# Shaping a minibinder for the S1 domain of exoribonuclease 2

The target is the S1 motif domain of exoribonuclease 2, an RNA-degrading enzyme, from Yersinia pestis bv. Antiqua. The site spans beta strands and adjoining loops and helical turns, where arginines border exposed hydrophobic side chains.

Target sequence: DTRFTAEIIDITRGGLRVRLLDNGAVAFIPAPFIHAVRDEVVCSQETGTVQIKGETVYSQSDKIEVRIAEVRMETRNVIARPV

Starting binder, a helical protein of 94 residues: GREREREREREREELRKFFRKLKSKVKNSKKGRKAFKKEKKRIEKKFKKGKLTQEDLFEAAFEVSKAGNLPESEYALLLPLISAVAAASAAANQ

Predicted starting complex, target first:
């Protein structure tokens, strides 16, 4: 439920890697969590952007609000969702 | 060594679980099955070279879920399996 400000540090076809500003933790936002209609989401490493229906909604280095969806201690994996 | 072989076998086991689950989720979709075969081949190649990353798994899961039109709730069930493979890969490939 708590919201965090995060910076987008990497964009891949499968989603976004972000860093939480408060503590430096790295989290991943899977592409399906960005938009319900998957055919409309394009995460491009080449341009450093996320587009929905051809409109750029995020760019590398953008700051975005996220919620934590899942934490896995054994892998130090944090899964997040955009708010 | 023996420890590395154990970790590599664990990685293989977790990957098999991931593939089995992913395949089952798109078994009724021609596009999904086609995407699955393509992504499995890509992932196995990376696995054999010791270069499999968590990002590779997320990409495979996304492409197959997109082709198979999986709901978010079904996609989310793959996340623990992706994490397990990623952890085993990190241990095996240090």
């Amino acid at each position: 439920d708590t919201r965090f400000t995060a910076e987008i540090i990497d964009i891949t076809r499968g989603g976004l890697r972000v860093r939480l500003l408060d503590n430096g933790a790295v989290a991943f936002i899977p592409a399906p969590f960005i938009h319900a209609v998957r055919d409309e989401v394009v995460c491009s490493q080449e341009t450093g952007t996320v587009q929905i229906k051809g409109e750029t909604v995020y760019s590398q280095s953008d700051k975005i609000e996220v919620r934590i969806a899942e934490v896995r201690m054994e892998t130090r994996n944090v899964i997040a969702r955009p708010v | 060594g023996r420890e590395r072989e154990r970790e590599r076998e664990r990685e293989r086991e977790e990957l098999r679980k991931f593939f089995r689950k992913l395949k089952s989720k798109v078994k009724n979709s021609k596009k999904g099955r086609k995407a699955f075969k393509k992504e499995k081949k890509r992932i196995e190649k990376k696995f054999k070279k010791g270069k499999l990353t968590q990002e590779d798994l997320f990409e495979a899961a996304f492409e197959v879920s997109k082709a198979g039109n999986l709901p978010e709730s079904e996609y989310a069930l793959l996340l623990p399996l992706i994490s397990a493979v990623a952890a085993a890969s990190a241990a095996a490939n240090q």

All structures and binding outcomes here are computed predictions, and none comes from an experiment.

## Around the target's R13 loop

What does R42Y do to a binder arginine lying near the like-charged target R13? It is expected to hurt. The tyrosine finds no lasting contact, and the contacts do not explain why removing an apparent repulsion is unfavorable.

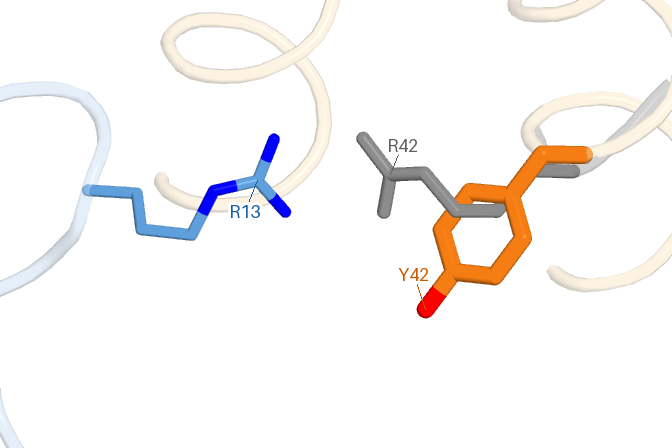
R42Y near target R13, with the old side chain gray, the new one orange and target residues blue. The close-ups each come from a single predicted structure, whose polar contacts are dashed; a bond that most other predictions lack is treated as absent in the text.

What about E59D, shortening a helix 3 glutamate that forms a salt bridge with target R13? This is expected to help greatly, and it is carried forward. Aspartate keeps the bridge and adds hydrogen bonds to target T12 and the backbone of R13 and G14. The shorter chain probably places its carboxylate just where the loop can hold it.

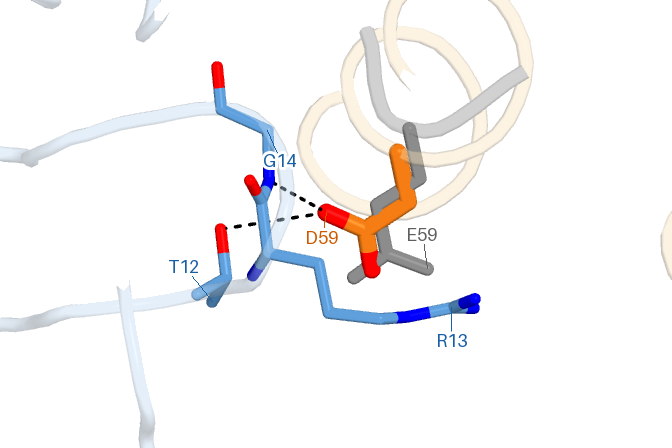
E59D with target T12, R13 and G14.

## The hydrophobic center and its rim

How does F58L fare, where the binder's ring rests against target G14, F28 and I79? Compared with the best design so far, it is expected to hurt. Leucine reaches only F28, suggesting that this patch needs a broader side chain.

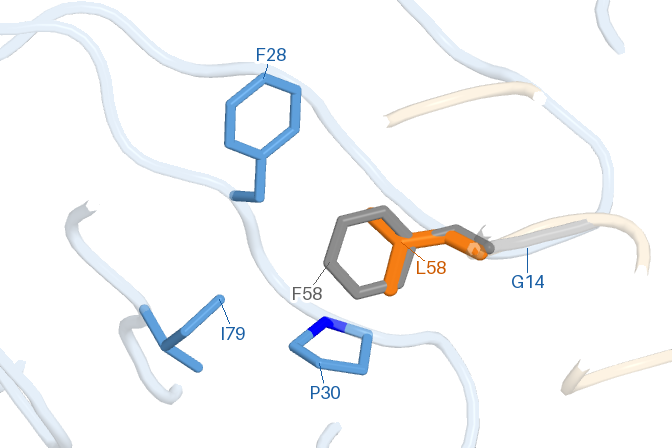
F58L with target G14, F28, P30 and I79.

What follows from L70D, in a binder loop whose backbone hydrogen-bonds to target R38? The mutation is expected to hurt badly. That bond survives, so it cannot explain the result; perhaps a charge in place of leucine unsettles the binder's own packing.

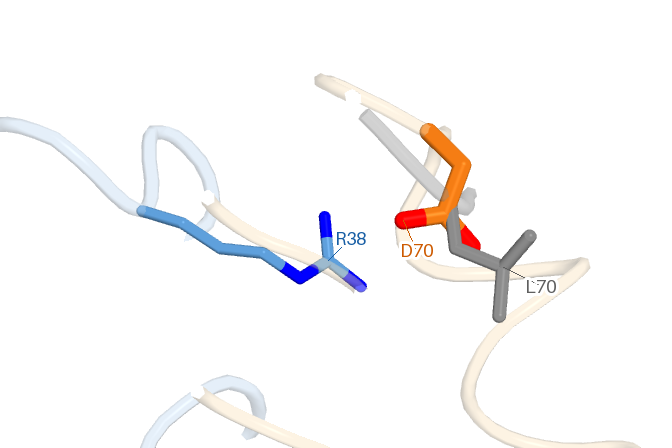
L70D beside target R38.

How does F58H compare with phenylalanine against target G14, F28 and I79? Histidine is expected to hurt slightly. It retains G14 and F28 but loses I79, so a smaller, more polar ring seems a partial substitute.

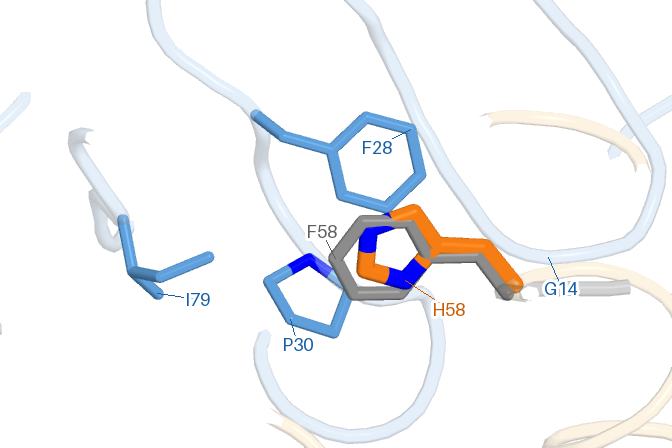
F58H with target G14, F28, P30 and I79.

What happens with E55Y/Y75W? Binder E55 touches target T12 and pairs with R17 near D10, while binder Y75 lies against target P30, P32 and F33. Together the mutations are expected to hurt. Tryptophan keeps the same partners, and the new tyrosine trades the salt bridge for a hydrogen bond to R17 and contact with target F28. Binder F58 loses contacts, possibly through crowding, but neither mutation can be blamed alone.

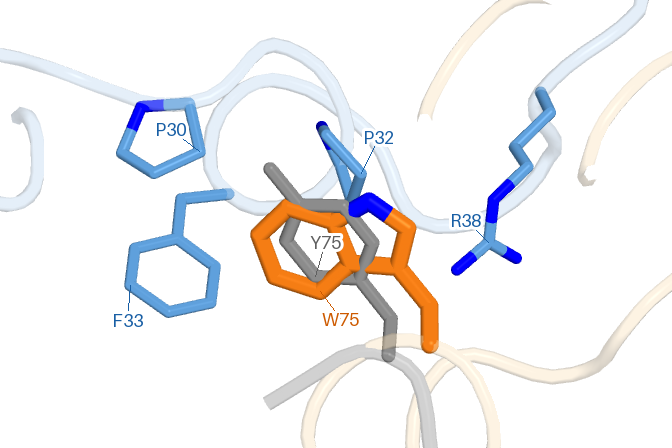
Y75W with target P30, P32 and F33.

## Helix 4 and the target's T75 loop

Does A90R matter, given that this binder alanine has no stable target contact? It is expected to help, and it joins E59D in the best design so far. Arginine hydrogen-bonds to the backbone of target T75, its length apparently extending the interface.

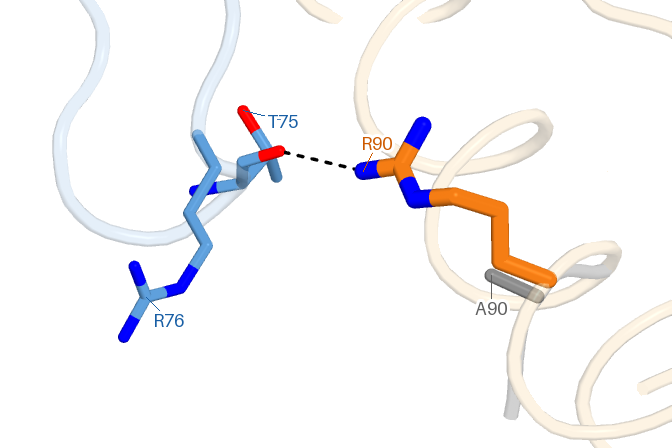
A90R near target T75 and R76.

And S83F, replacing a binder serine that touches target T75 and hydrogen-bonds to N77? This one is expected to hurt. The ring meets target R72, N77 and I79, but the hydrogen bond disappears, as do salt bridges from binder E39 and E55. Its bulk may shift the binder's seating.

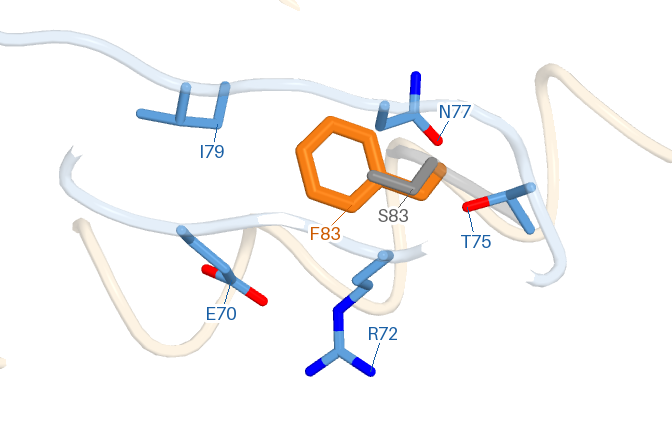
S83F with target R72, T75, N77 and I79.

## Polar anchors and the F33 patch

What does D59L do to the binder aspartate bonded to target T12, R13 and G14? Leucine is expected to hurt severely. It still touches R13 and G14, but its side chain offers neither charge nor hydrogen bonds, the likely cause.

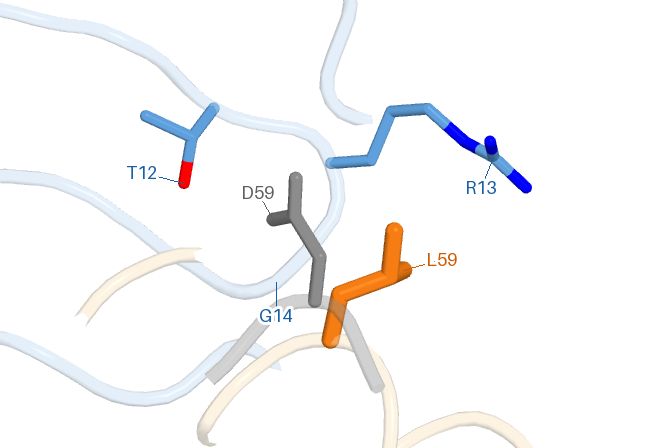
D59L with target T12, R13 and G14.

What if Y75R replaces the binder ring covering target P30, P32 and F33? The change is expected to hurt a great deal. No reliable binding arrangement emerges, so new contacts cannot be assigned. A charged side chain presumably suits this nonpolar patch poorly.

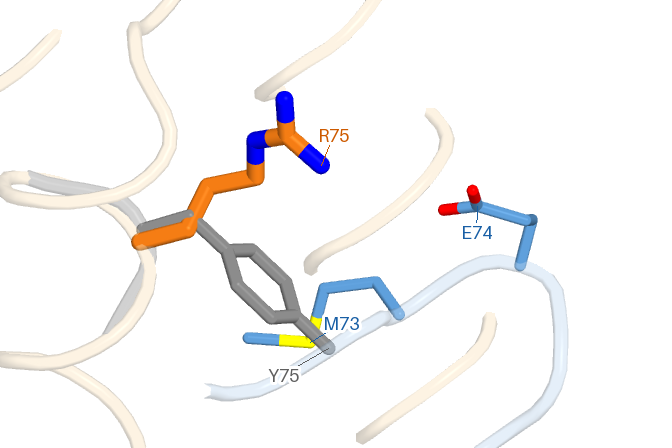
Y75R, with the old binder overlaid on the new pose and target M73 and E74 drawn.

How does L70E fare at the binder's backbone link to target R38? It too is expected to hurt greatly, and the binder's placement becomes uncertain. With both acids disfavored, this position may need a hydrophobic side chain, or at least no negative charge.

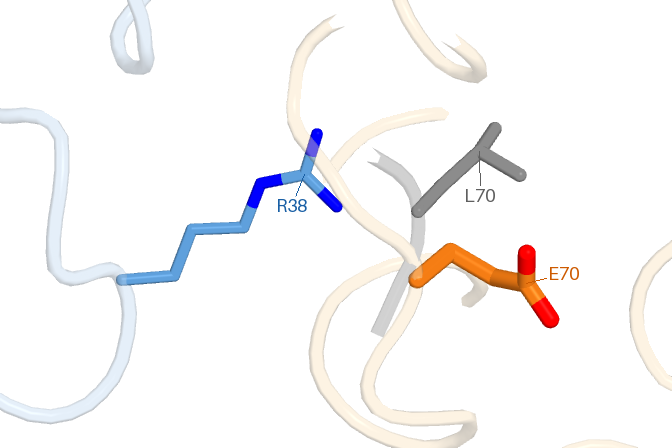
L70E with target R38.

What comes of L79I, at a binder leucine touching target F33? It is expected to make little difference and is not kept. Isoleucine holds F33 and also reaches the target's I79, which binder F58 releases, so gain and loss may cancel.

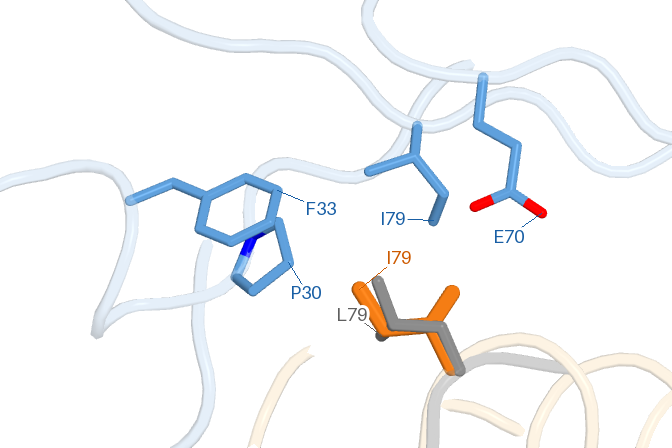
Binder L79I with target P30, F33, E70 and I79.

## Helices 3 and 4 across the strands

What does D59E/S83F do, altering both the binder aspartate at the target's R13 loop and the serine at target T75 and N77? The pair is expected to hurt heavily. Glutamate keeps the salt bridge but loses the loop hydrogen bonds, while phenylalanine spreads over target R72, T75, N77 and I79 without hydrogen bonding. The earlier single mutations suggest that both contribute.

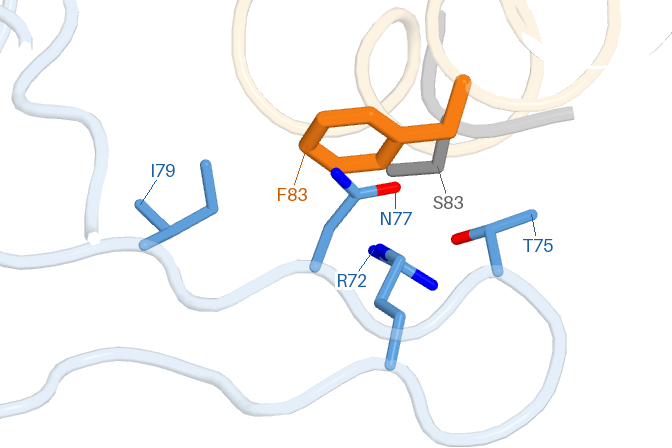
S83F, made alongside D59E, with target R72, T75, N77 and I79.

What about G1S/F58H? Binder G1 has no settled partner, and F58 now touches target G14, F28, P30 and I79. The combination is expected neither to help nor to hurt appreciably, and is set aside. Serine stays unengaged and histidine keeps only F28. The contacts do not explain why the slight penalty of F58H is absent here.

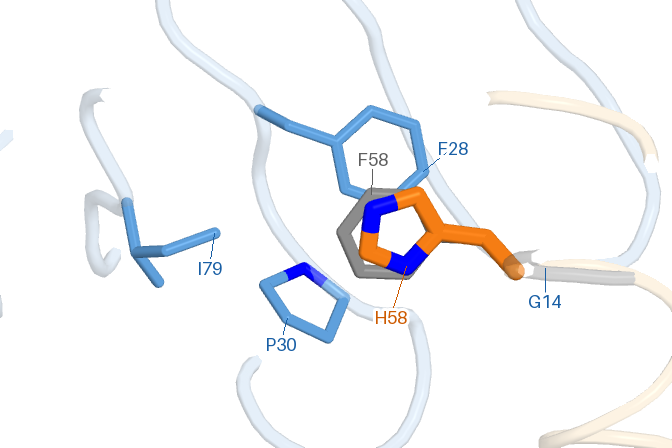
F58H, made alongside G1S, with target G14, F28, P30 and I79.

How does S83H, a polar ring, compare with serine beside target T75 and N77? It is expected to hurt. Histidine touches target R72, N77 and I79, hydrogen-bonding to R72 instead of N77. As with S83F, binder F58 leaves target G14, which points to size as the problem.

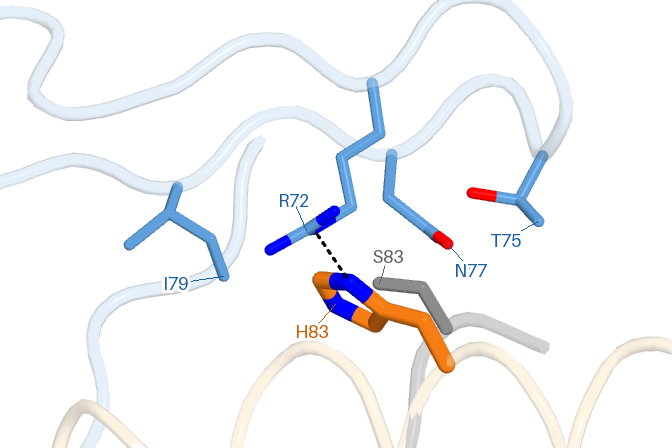
S83H with target R72, T75, N77 and I79.

And F58H/S83F, changing the binder's ring over the target F28 patch and its serine at target N77? These are expected to hurt greatly. Histidine keeps target G14 and F28 but loses P30 and I79, and phenylalanine again gives up the N77 hydrogen bond. Thinner central packing and added bulk may compound each other.

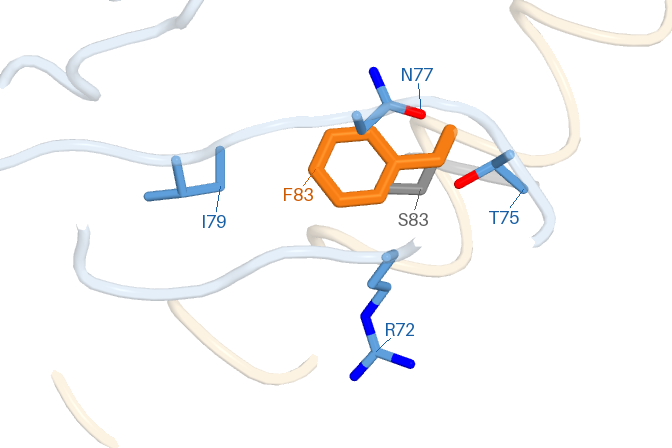
S83F, made alongside F58H, with target R72, T75, N77 and I79.

What results from E55F/A87T? Binder E55 touches target T12 and bridges to R17 close to the like-charged D10, and binder A87 touches target T75. The pair is expected to help slightly and is carried forward. Phenylalanine lies across target D10, T12, R17 and F28, while threonine stays on T75. Broader packing and less repulsion may offset the lost bridge, though neither mutation is tested alone.

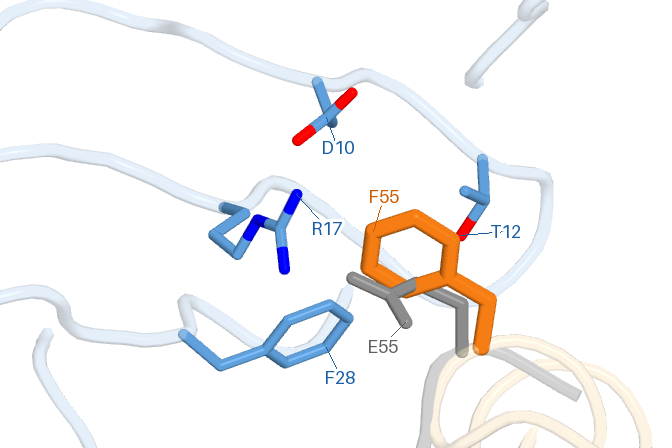
E55F with target D10, T12, R17 and F28.

How does D59Q fare, putting an amide where the binder's carboxylate holds target T12, R13 and G14? Glutamine is expected to hurt sharply. It merely rests against R13, without the salt bridge or hydrogen bonds. Both charge and short reach appear to matter.

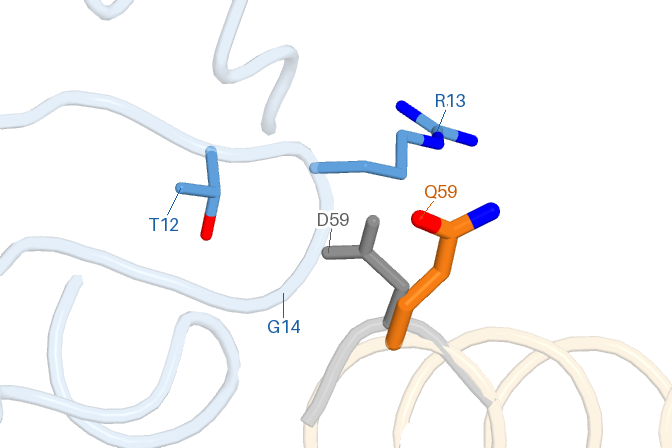
D59Q with target T12, R13 and G14.

## What this target wants from a binder

The best design overall carries E55F/E59D/A87T/A90R and is predicted to bind far better than the start, with a confidently modelled interface.

Its sequence: GREREREREREREELRKFFRKLKSKVKNSKKGRKAFKKEKKRIEKKFKKGKLTQFDLFDAAFEVSKAGNLPESEYALLLPLISAVATASRAANQ

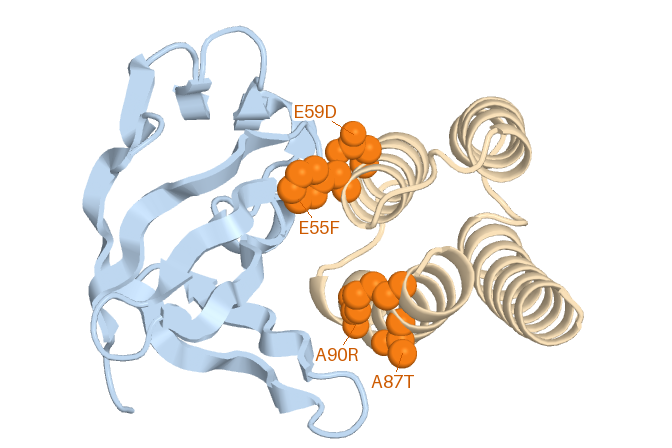
The whole final complex, with the target pale blue, the binder pale orange and side chains that differ from the start as orange spheres.

Above all, the predictions favor aspartate at binder position 59, gripping the target's T12, R13 and G14. They also favor phenylalanine at binder position 58 over target F28, tyrosine at 75 against the target's prolines and F33, and leucine at 70. Along helix 4, they prefer a small serine at 83 and an arginine at 90 reaching the target backbone, and accept leucine or isoleucine at 79. Phenylalanine at 55 with threonine at 87 adds a little. Binder F62 and E72 also sit in the interface but remain untested.

The predictions argue against longer or uncharged side chains at binder position 59, acids at 70, arginine at 75 and rings at 83. At 58, leucine is disfavored and histidine offers no gain.